# Side-chain replacements in a minibinder against a Nealsonbacteria protein

The target is a phosphoribulokinase/uridine kinase domain-containing protein from Candidatus Nealsonbacteria bacterium, and the sequence used may represent a single domain. The site spans strands, loops and helices. All structures and binding outcomes described here are computed by a model, and none is measured in an assay.

Target sequence: MTSFFLGIAGGSGTGKSTLAFALMDKYPKQISVLHFDDYQKKSGEIPILHGFENWDHPEAIDFEELIHDLNTLKNGETITVFTWCDERLNPDYAHKKKRVPMEIQPKAVIILEGYLTFYKPEVREFLDLMLYCDAPEEIRNQRRTKLRDEHYEEYIEKILRPMYNQYLEPTKQYAHHVIDITQFTKDELVLRIEKMLPFLRLDS

Starting binder, 74 residues: MKLKISDFDIDDKSLKEKAKRYKKNFSPEEIKELIDNAAPLLQELIKKAKETGEEKYYDMAYNAWRLIRLLRKK

Modelled complex:
Amino acid sequence: MTSFFLGIAGGSGTGKSTLAFALMDKYPKQISVLHFDDYQKKSGEIPILHGFENWDHPEAIDFEELIHDLNTLKNGETITVFTWCDERLNPDYAHKKKRVPMEIQPKAVIILEGYLTFYKPEVREFLDLMLYCDAPEEIRNQRRTKLRDEHYEEYIEKILRPMYNQYLEPTKQYAHHVIDITQFTKDELVLRIEKMLPFLRLDS
Amino acid sequence: MKLKISDFDIDDKSLKEKAKRYKKNFSPEEIKELIDNAAPLLQELIKKAKETGEEKYYDMAYNAWRLIRLLRKK
């Protein structure tokens, strides 16, 4: 079985994770989701900038392990990831803010969603389709701020914005499609994207 | 070299030190054997964690998974 790899990239606040989950929820037998954030290194192992741990720098990501897992999935084998807070798997464990194990099976479609998904050419080589979710910074920040505490505002100014401009936004050039998320509802995006998938005729 | 489930009941600092010692003292082939030995132990620990719900088995499973990743690094 050969999986179709869909990459979804974009800045925080563009809805890429929500979109990936919506597709998986609609086609749970055909779609697995692999979260880029599950490959973040640990606190103390990443670069420091302006007194903050720089979680938005490429060095914060264990690309070697991501590439290894993508290769395992491409070979038709299941991987184990330790993911943040999936209350469906273990509600008691999730409140301790610990990663929990999850199996990712090589289904007909594997979605890799994350902010620096297109940064490394070795990762791009796995992707059959690359979608970049785009929005103006004001829209992205508005959506992020509602989900974050107020201590995060300095992080946005000193870390997130510079890292976005330097490392994330330039990866838009690699996308097969750039999607302006301000022009579509979530449901409209799902309908648009599902037509690009190899199993579009899903009568089951 | 043979790993056991009890080898994963350690803190992160000790785990990182263990990984460094293994990479310093063992050949690439021996590291691969350690990874191959650890993979089924990881699955056993995940199973025990799900069966018991005990936090210690989740922590040990995470440590096994993390050791495998640390050993893969160049």

The target's strands present Thr80, Val81, Phe82, Val100 and Pro101. Around them lie charged residues, including Lys42, Glu45, Asp62, Glu65, Lys96 and Lys98. The binder meets this surface mainly with its third helix. Every replacement is in the binder, and each mutant is compared with the template, the best design so far.

## The surface around target Phe82 and Pro101

If the binder takes valine in place of Ile46 and lysine in place of Tyr58, predicted binding falls sharply. In the template both positions rest on target Pro101, and Tyr58 also meets target Tyr93. A shorter side chain and a new charge may suit this nonpolar patch poorly, but the mutant has no reliable pose to show it.

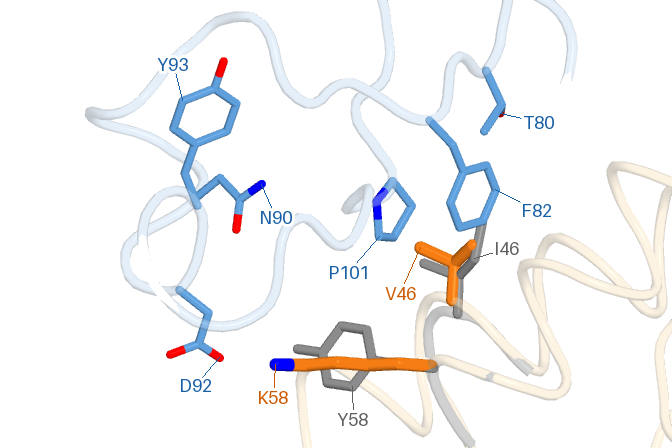
Lysine in place of Tyr58 and valine in place of Ile46 near target Tyr93 and Pro101, with old side chains gray, new ones orange and target residues blue. The close-ups each come from a single predicted structure, whose polar contacts are dashed; some don't hold up in repeat predictions, and the text doesn't count them.

The next mutant has histidine in place of Leu42 and asparagine in place of Asp59. Predicted binding is greatly diminished. Leu42 lies against target Phe82, while Asp59 forms a salt bridge with target Lys98. One replacement adds polarity and the other removes a charge, but the model cannot place the mutant confidently and their effects remain inseparable.

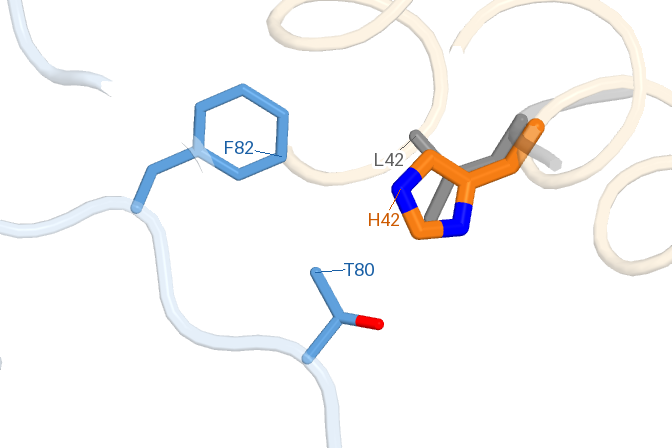
Histidine in place of Leu42, with target Thr80 and Phe82.

With glutamine in place of Asn37 and leucine in place of Tyr58, predicted affinity improves. Position 37, in the second helix, makes no steady target contact in either form. Leu58 keeps target Tyr93 and Pro101 and adds Lys98 and Val100, suggesting that a branched aliphatic group fits well here, although it is not tested alone. This mutant becomes the template.

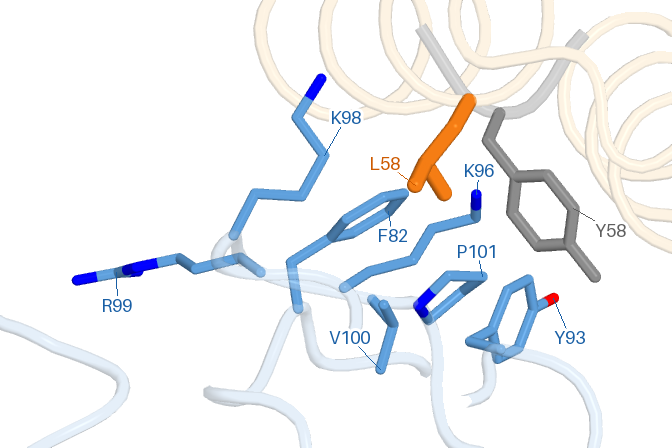
Leucine in place of Tyr58, with target Tyr93, Lys98, Val100 and Pro101.

## Along the binder's third helix

Leucine in place of Trp65, together with glutamate in place of Arg72, greatly weakens predicted binding. In the template, Trp65 covers target Phe82 and hydrogen-bonds to the backbone of target Thr80, while Arg72 packs against and hydrogen-bonds to target His68. No dependable pose emerges. The lost ring and a new negative charge near the target's acidic helix are both plausible causes.

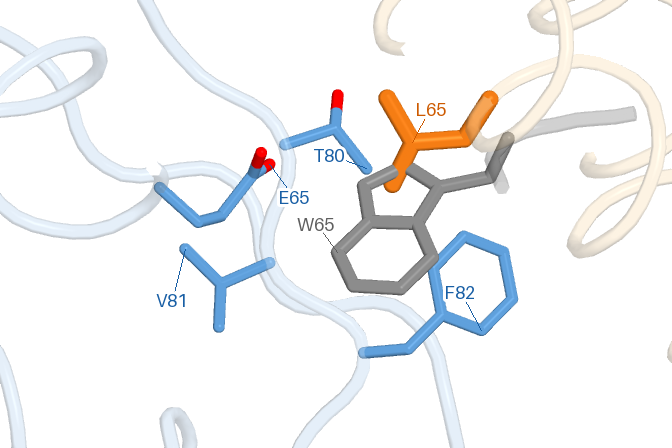
Leucine in place of Trp65, with target Thr80, Val81 and Phe82.

If aspartate is put in place of Glu55 and phenylalanine in place of Leu58, predicted binding goes down. Asp55 keeps the salt bridge to target Lys98 but no longer packs against it. Phe58 retains only target Pro101, and binder Arg72 loses its hydrogen bond. Thinner packing may outweigh a new contact between binder Ala61 and target Phe82.

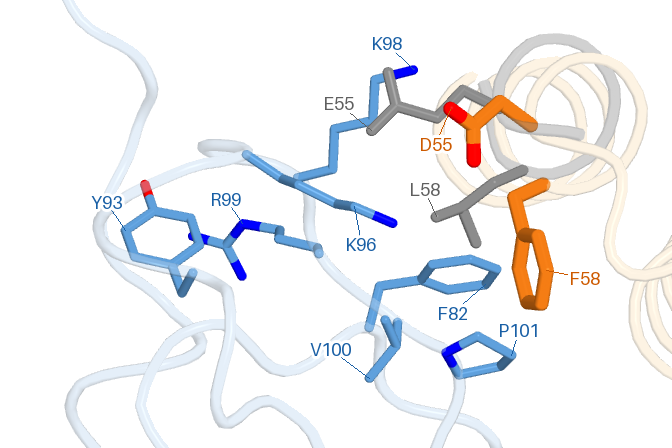
Phenylalanine in place of Leu58 and aspartate in place of Glu55, with target Tyr93, Lys98, Val100 and Pro101.

Here leucine in place of Trp65 is examined with asparagine in place of Lys73. Predicted binding is much reduced. Leu65 still meets target Phe82 but cannot hydrogen-bond to the Thr80 backbone through its side chain. Asn73, in the terminal loop, only grazes target Asp62 and Glu64, with which lysine forms salt bridges. Binder Leu58 also loses target Val100.

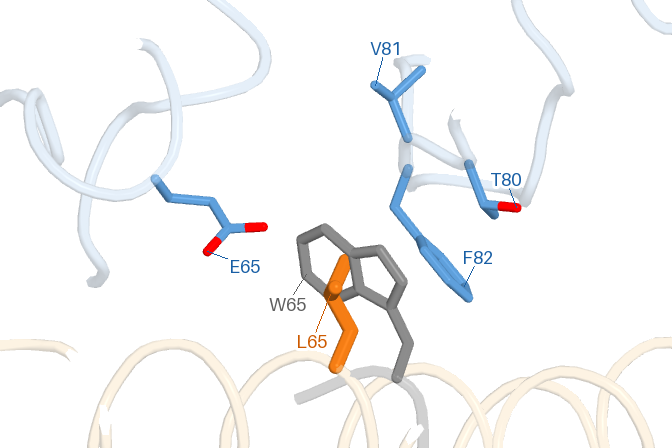
Leucine in place of Trp65, with target Glu65, Thr80 and Phe82.

For phenylalanine in place of both Leu58 and Tyr62, predicted affinity is lower than the template's. Phe58 keeps target Tyr93, Val100 and Pro101 but loses Lys98, and Phe62 meets target Phe82 as tyrosine does. Binder Glu55 even gains a salt bridge to target Lys96, so the contacts do not readily explain the decline.

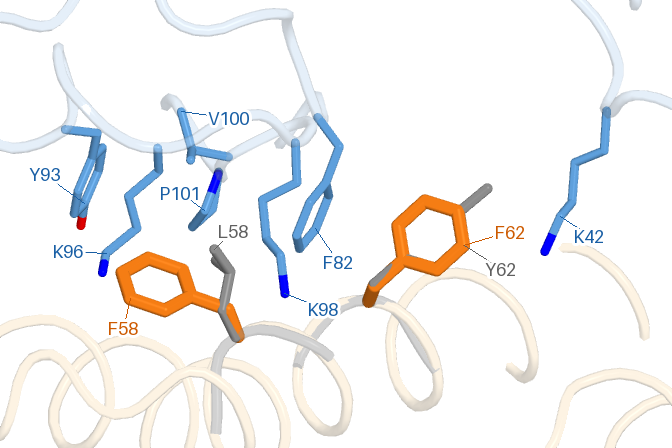
Phenylalanine in place of Leu58 and Tyr62, with target Phe82, Tyr93, Val100 and Pro101.

Leucine in place of Asp12, with glutamine in place of Arg69, weakens predicted binding. Leu12, in the first helix, stays against target Lys42 and removes a negative charge near target Glu45. Gln69 still touches target Glu65 but forfeits the salt bridge, and binder Arg66 loses its packing against target Lys42. Either replacement could be responsible.

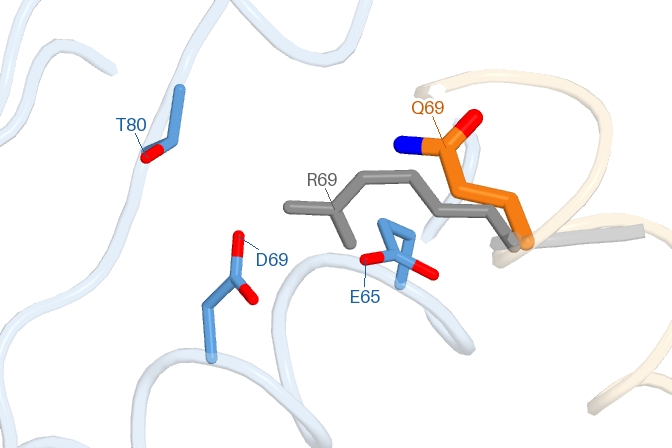
Glutamine in place of Arg69, with target Glu65, Asp69 and Thr80.

If histidine alone is put in place of Arg69, predicted binding stays about level. A hydrogen bond to target Glu65 succeeds the salt bridge and packing persists, although binder Lys73 loses its pairing with target Glu64. A full positive charge at position 69 thus seems dispensable. The template is unchanged.

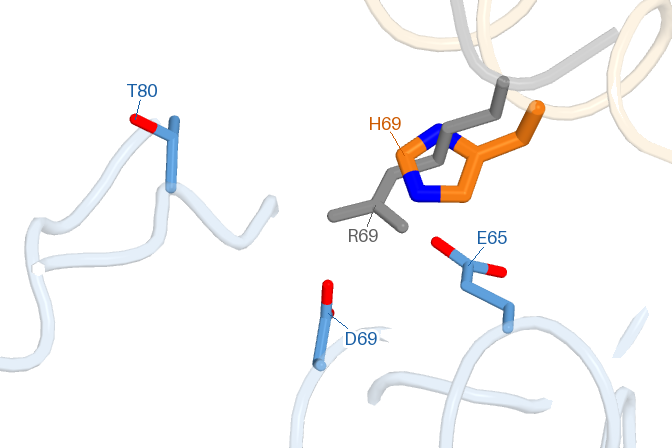
Histidine in place of Arg69, with target Glu65, Asp69 and Thr80.

## From target Tyr93 across to Glu65

Here tryptophan in place of Ala49 is examined. Predicted binding is enhanced. Alanine, in the second helix, makes no steady target contact, whereas the large indole reaches target Tyr93, Val100 and Pro101 and hydrogen-bonds to Tyr93. Binder Leu58 gives up target Lys98 and Pro101, but the added coverage apparently more than compensates. This mutant becomes the template.

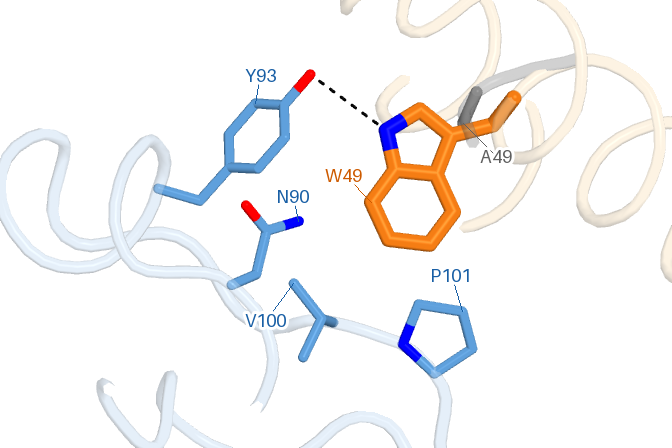
Tryptophan in place of Ala49, with target Tyr93, Val100 and Pro101.

With phenylalanine in place of Leu58 and glutamate in place of Asp59, predicted affinity drops steeply. Phe58 moves from target Tyr93 and Val100 to Phe82, Arg99 and Pro101, and binder Trp49 loses target Val100. Glu59 keeps its charge yet loses the salt bridge to target Lys98, suggesting that geometry matters as well as charge.

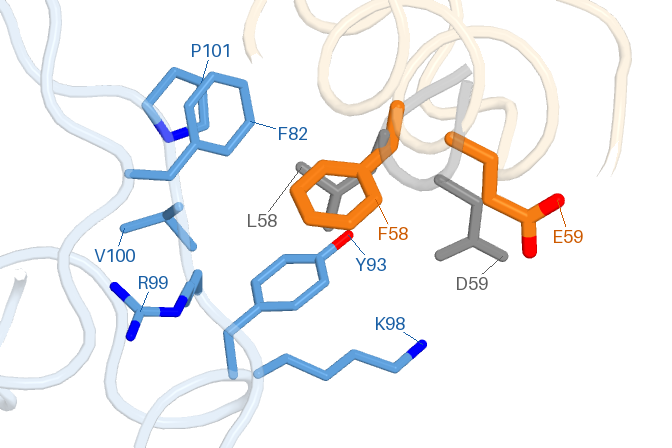
Phenylalanine in place of Leu58 and glutamate in place of Asp59, with target Phe82, Lys98, Arg99 and Pro101.

Tyrosine in place of Trp65 leaves predicted binding essentially as it is. The hydrogen bond to the target's Thr80 backbone disappears, but the ring lies against target Val81 and Phe82. Set beside the leucine mutants, this suggests that aromatic packing matters more than that bond. The template keeps tryptophan.

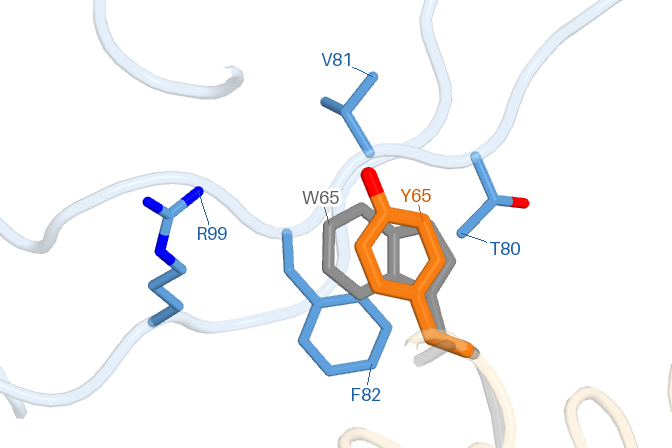
Tyrosine in place of Trp65, with target Thr80, Val81 and Phe82.

If the binder takes lysine in place of Asp59 and alanine in place of Arg69, predicted binding falls sharply. Lys59 has the same charge as its would-be partner, target Lys98, and makes no steady contact. Ala69 scarcely reaches target Glu65, whereas arginine bridges to it and to target Asp62. Extra packing by binder Leu58, Ala61 and Tyr62 evidently does not compensate.

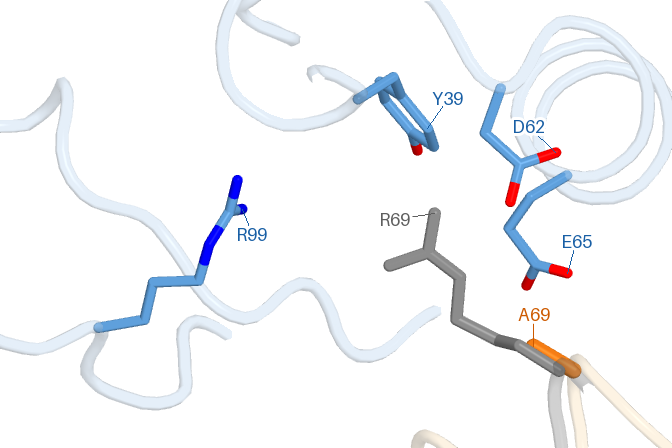
Alanine in place of Arg69, with target Asp62, Glu65 and Arg99.

Here tyrosine in place of Trp65 is combined with histidine in place of Arg69. Predicted binding is largely unaffected. Tyr65 again covers target Val81 and Phe82. His69 trades salt bridges for a hydrogen bond to target Glu65 and removes a like charge near target Arg99, which may balance the exchange. Neither replacement is carried forward.

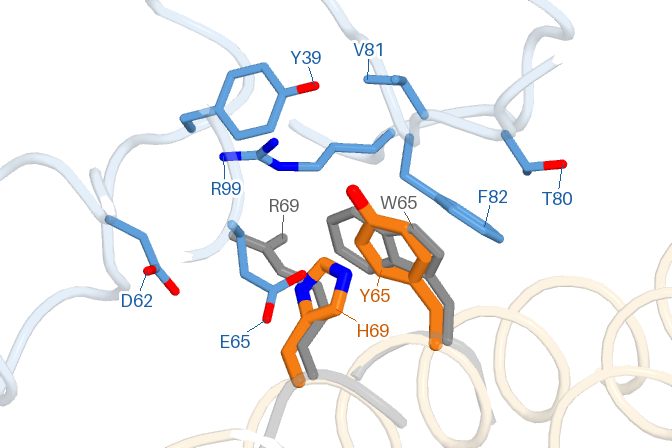
Tyrosine in place of Trp65 and histidine in place of Arg69, with target Glu65, Val81 and Phe82.

For glutamine in place of Glu30 and tyrosine in place of Glu55, predicted affinity rises. Position 30 has no steady target contact before or after. Tyr55 gives up a salt bridge to target Lys98 and contact with target Tyr93, and instead lies against Lys96 and Lys98, whose long carbon chains can accommodate a ring. Binder Asp12 gains a salt bridge to target Lys42, and binder Leu58 and Ala61 add packing. Neither replacement is isolated, and both enter the template.

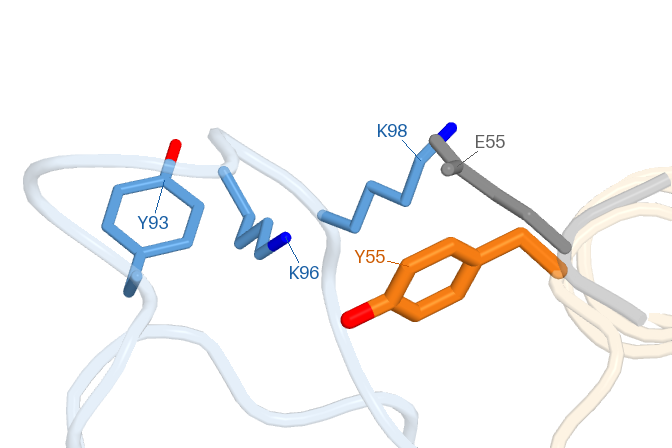
Tyrosine in place of Glu55, with target Tyr93, Lys96 and Lys98.

Phenylalanine in place of Trp49 weakens predicted binding. Tryptophan rests on target Pro101 in this template, whereas phenylalanine makes no steady target contact. Like alanine, the smaller ring seems to lack the necessary reach. Tryptophan is retained.

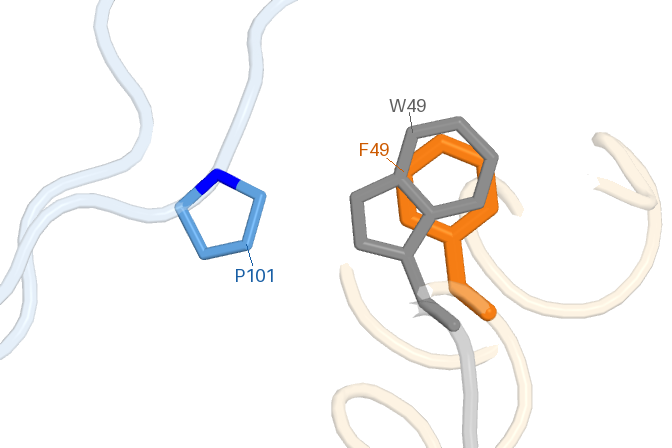
Phenylalanine in place of Trp49, with target Pro101.

## The interface as a whole

The best design carries Gln30, Gln37, Trp49, Tyr55 and Leu58. It is predicted to bind far better than the starting binder, with a confidently modelled interface.

Final binder sequence: MKLKISDFDIDDKSLKEKAKRYKKNFSPEQIKELIDQAAPLLQELIKKWKETGEYKYLDMAYNAWRLIRLLRKK

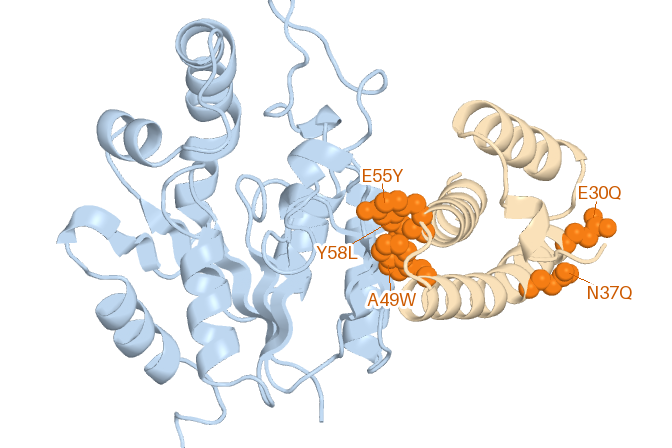
The final complex, with the target pale blue, the binder pale orange and side chains that differ from the start as orange spheres.

The predictions favor broad nonpolar coverage of target Phe82, Val100 and Pro101. Binder Leu42, Ile46, Ala61, Tyr62 and Trp65 surround target Phe82, and position 65 accepts tyrosine as well. The clearest preference is for tryptophan at position 49, over both alanine and phenylalanine. Leucine at 58 and tyrosine at 55, beside the target's lysines, are also favored, although each arrives with a second replacement.

At the charged rim, the predictions favor keeping binder Asp59 opposite target Lys98, arginine or histidine at 69 opposite target Glu65, and binder Arg72 and Lys73 near the target's acidic residues. They argue against lysine or phenylalanine at 58, leucine at 65, glutamine or alanine at 69, and asparagine, glutamate or lysine at 59. These cautions all rest on paired replacements, so they are less certain than the preference at position 49.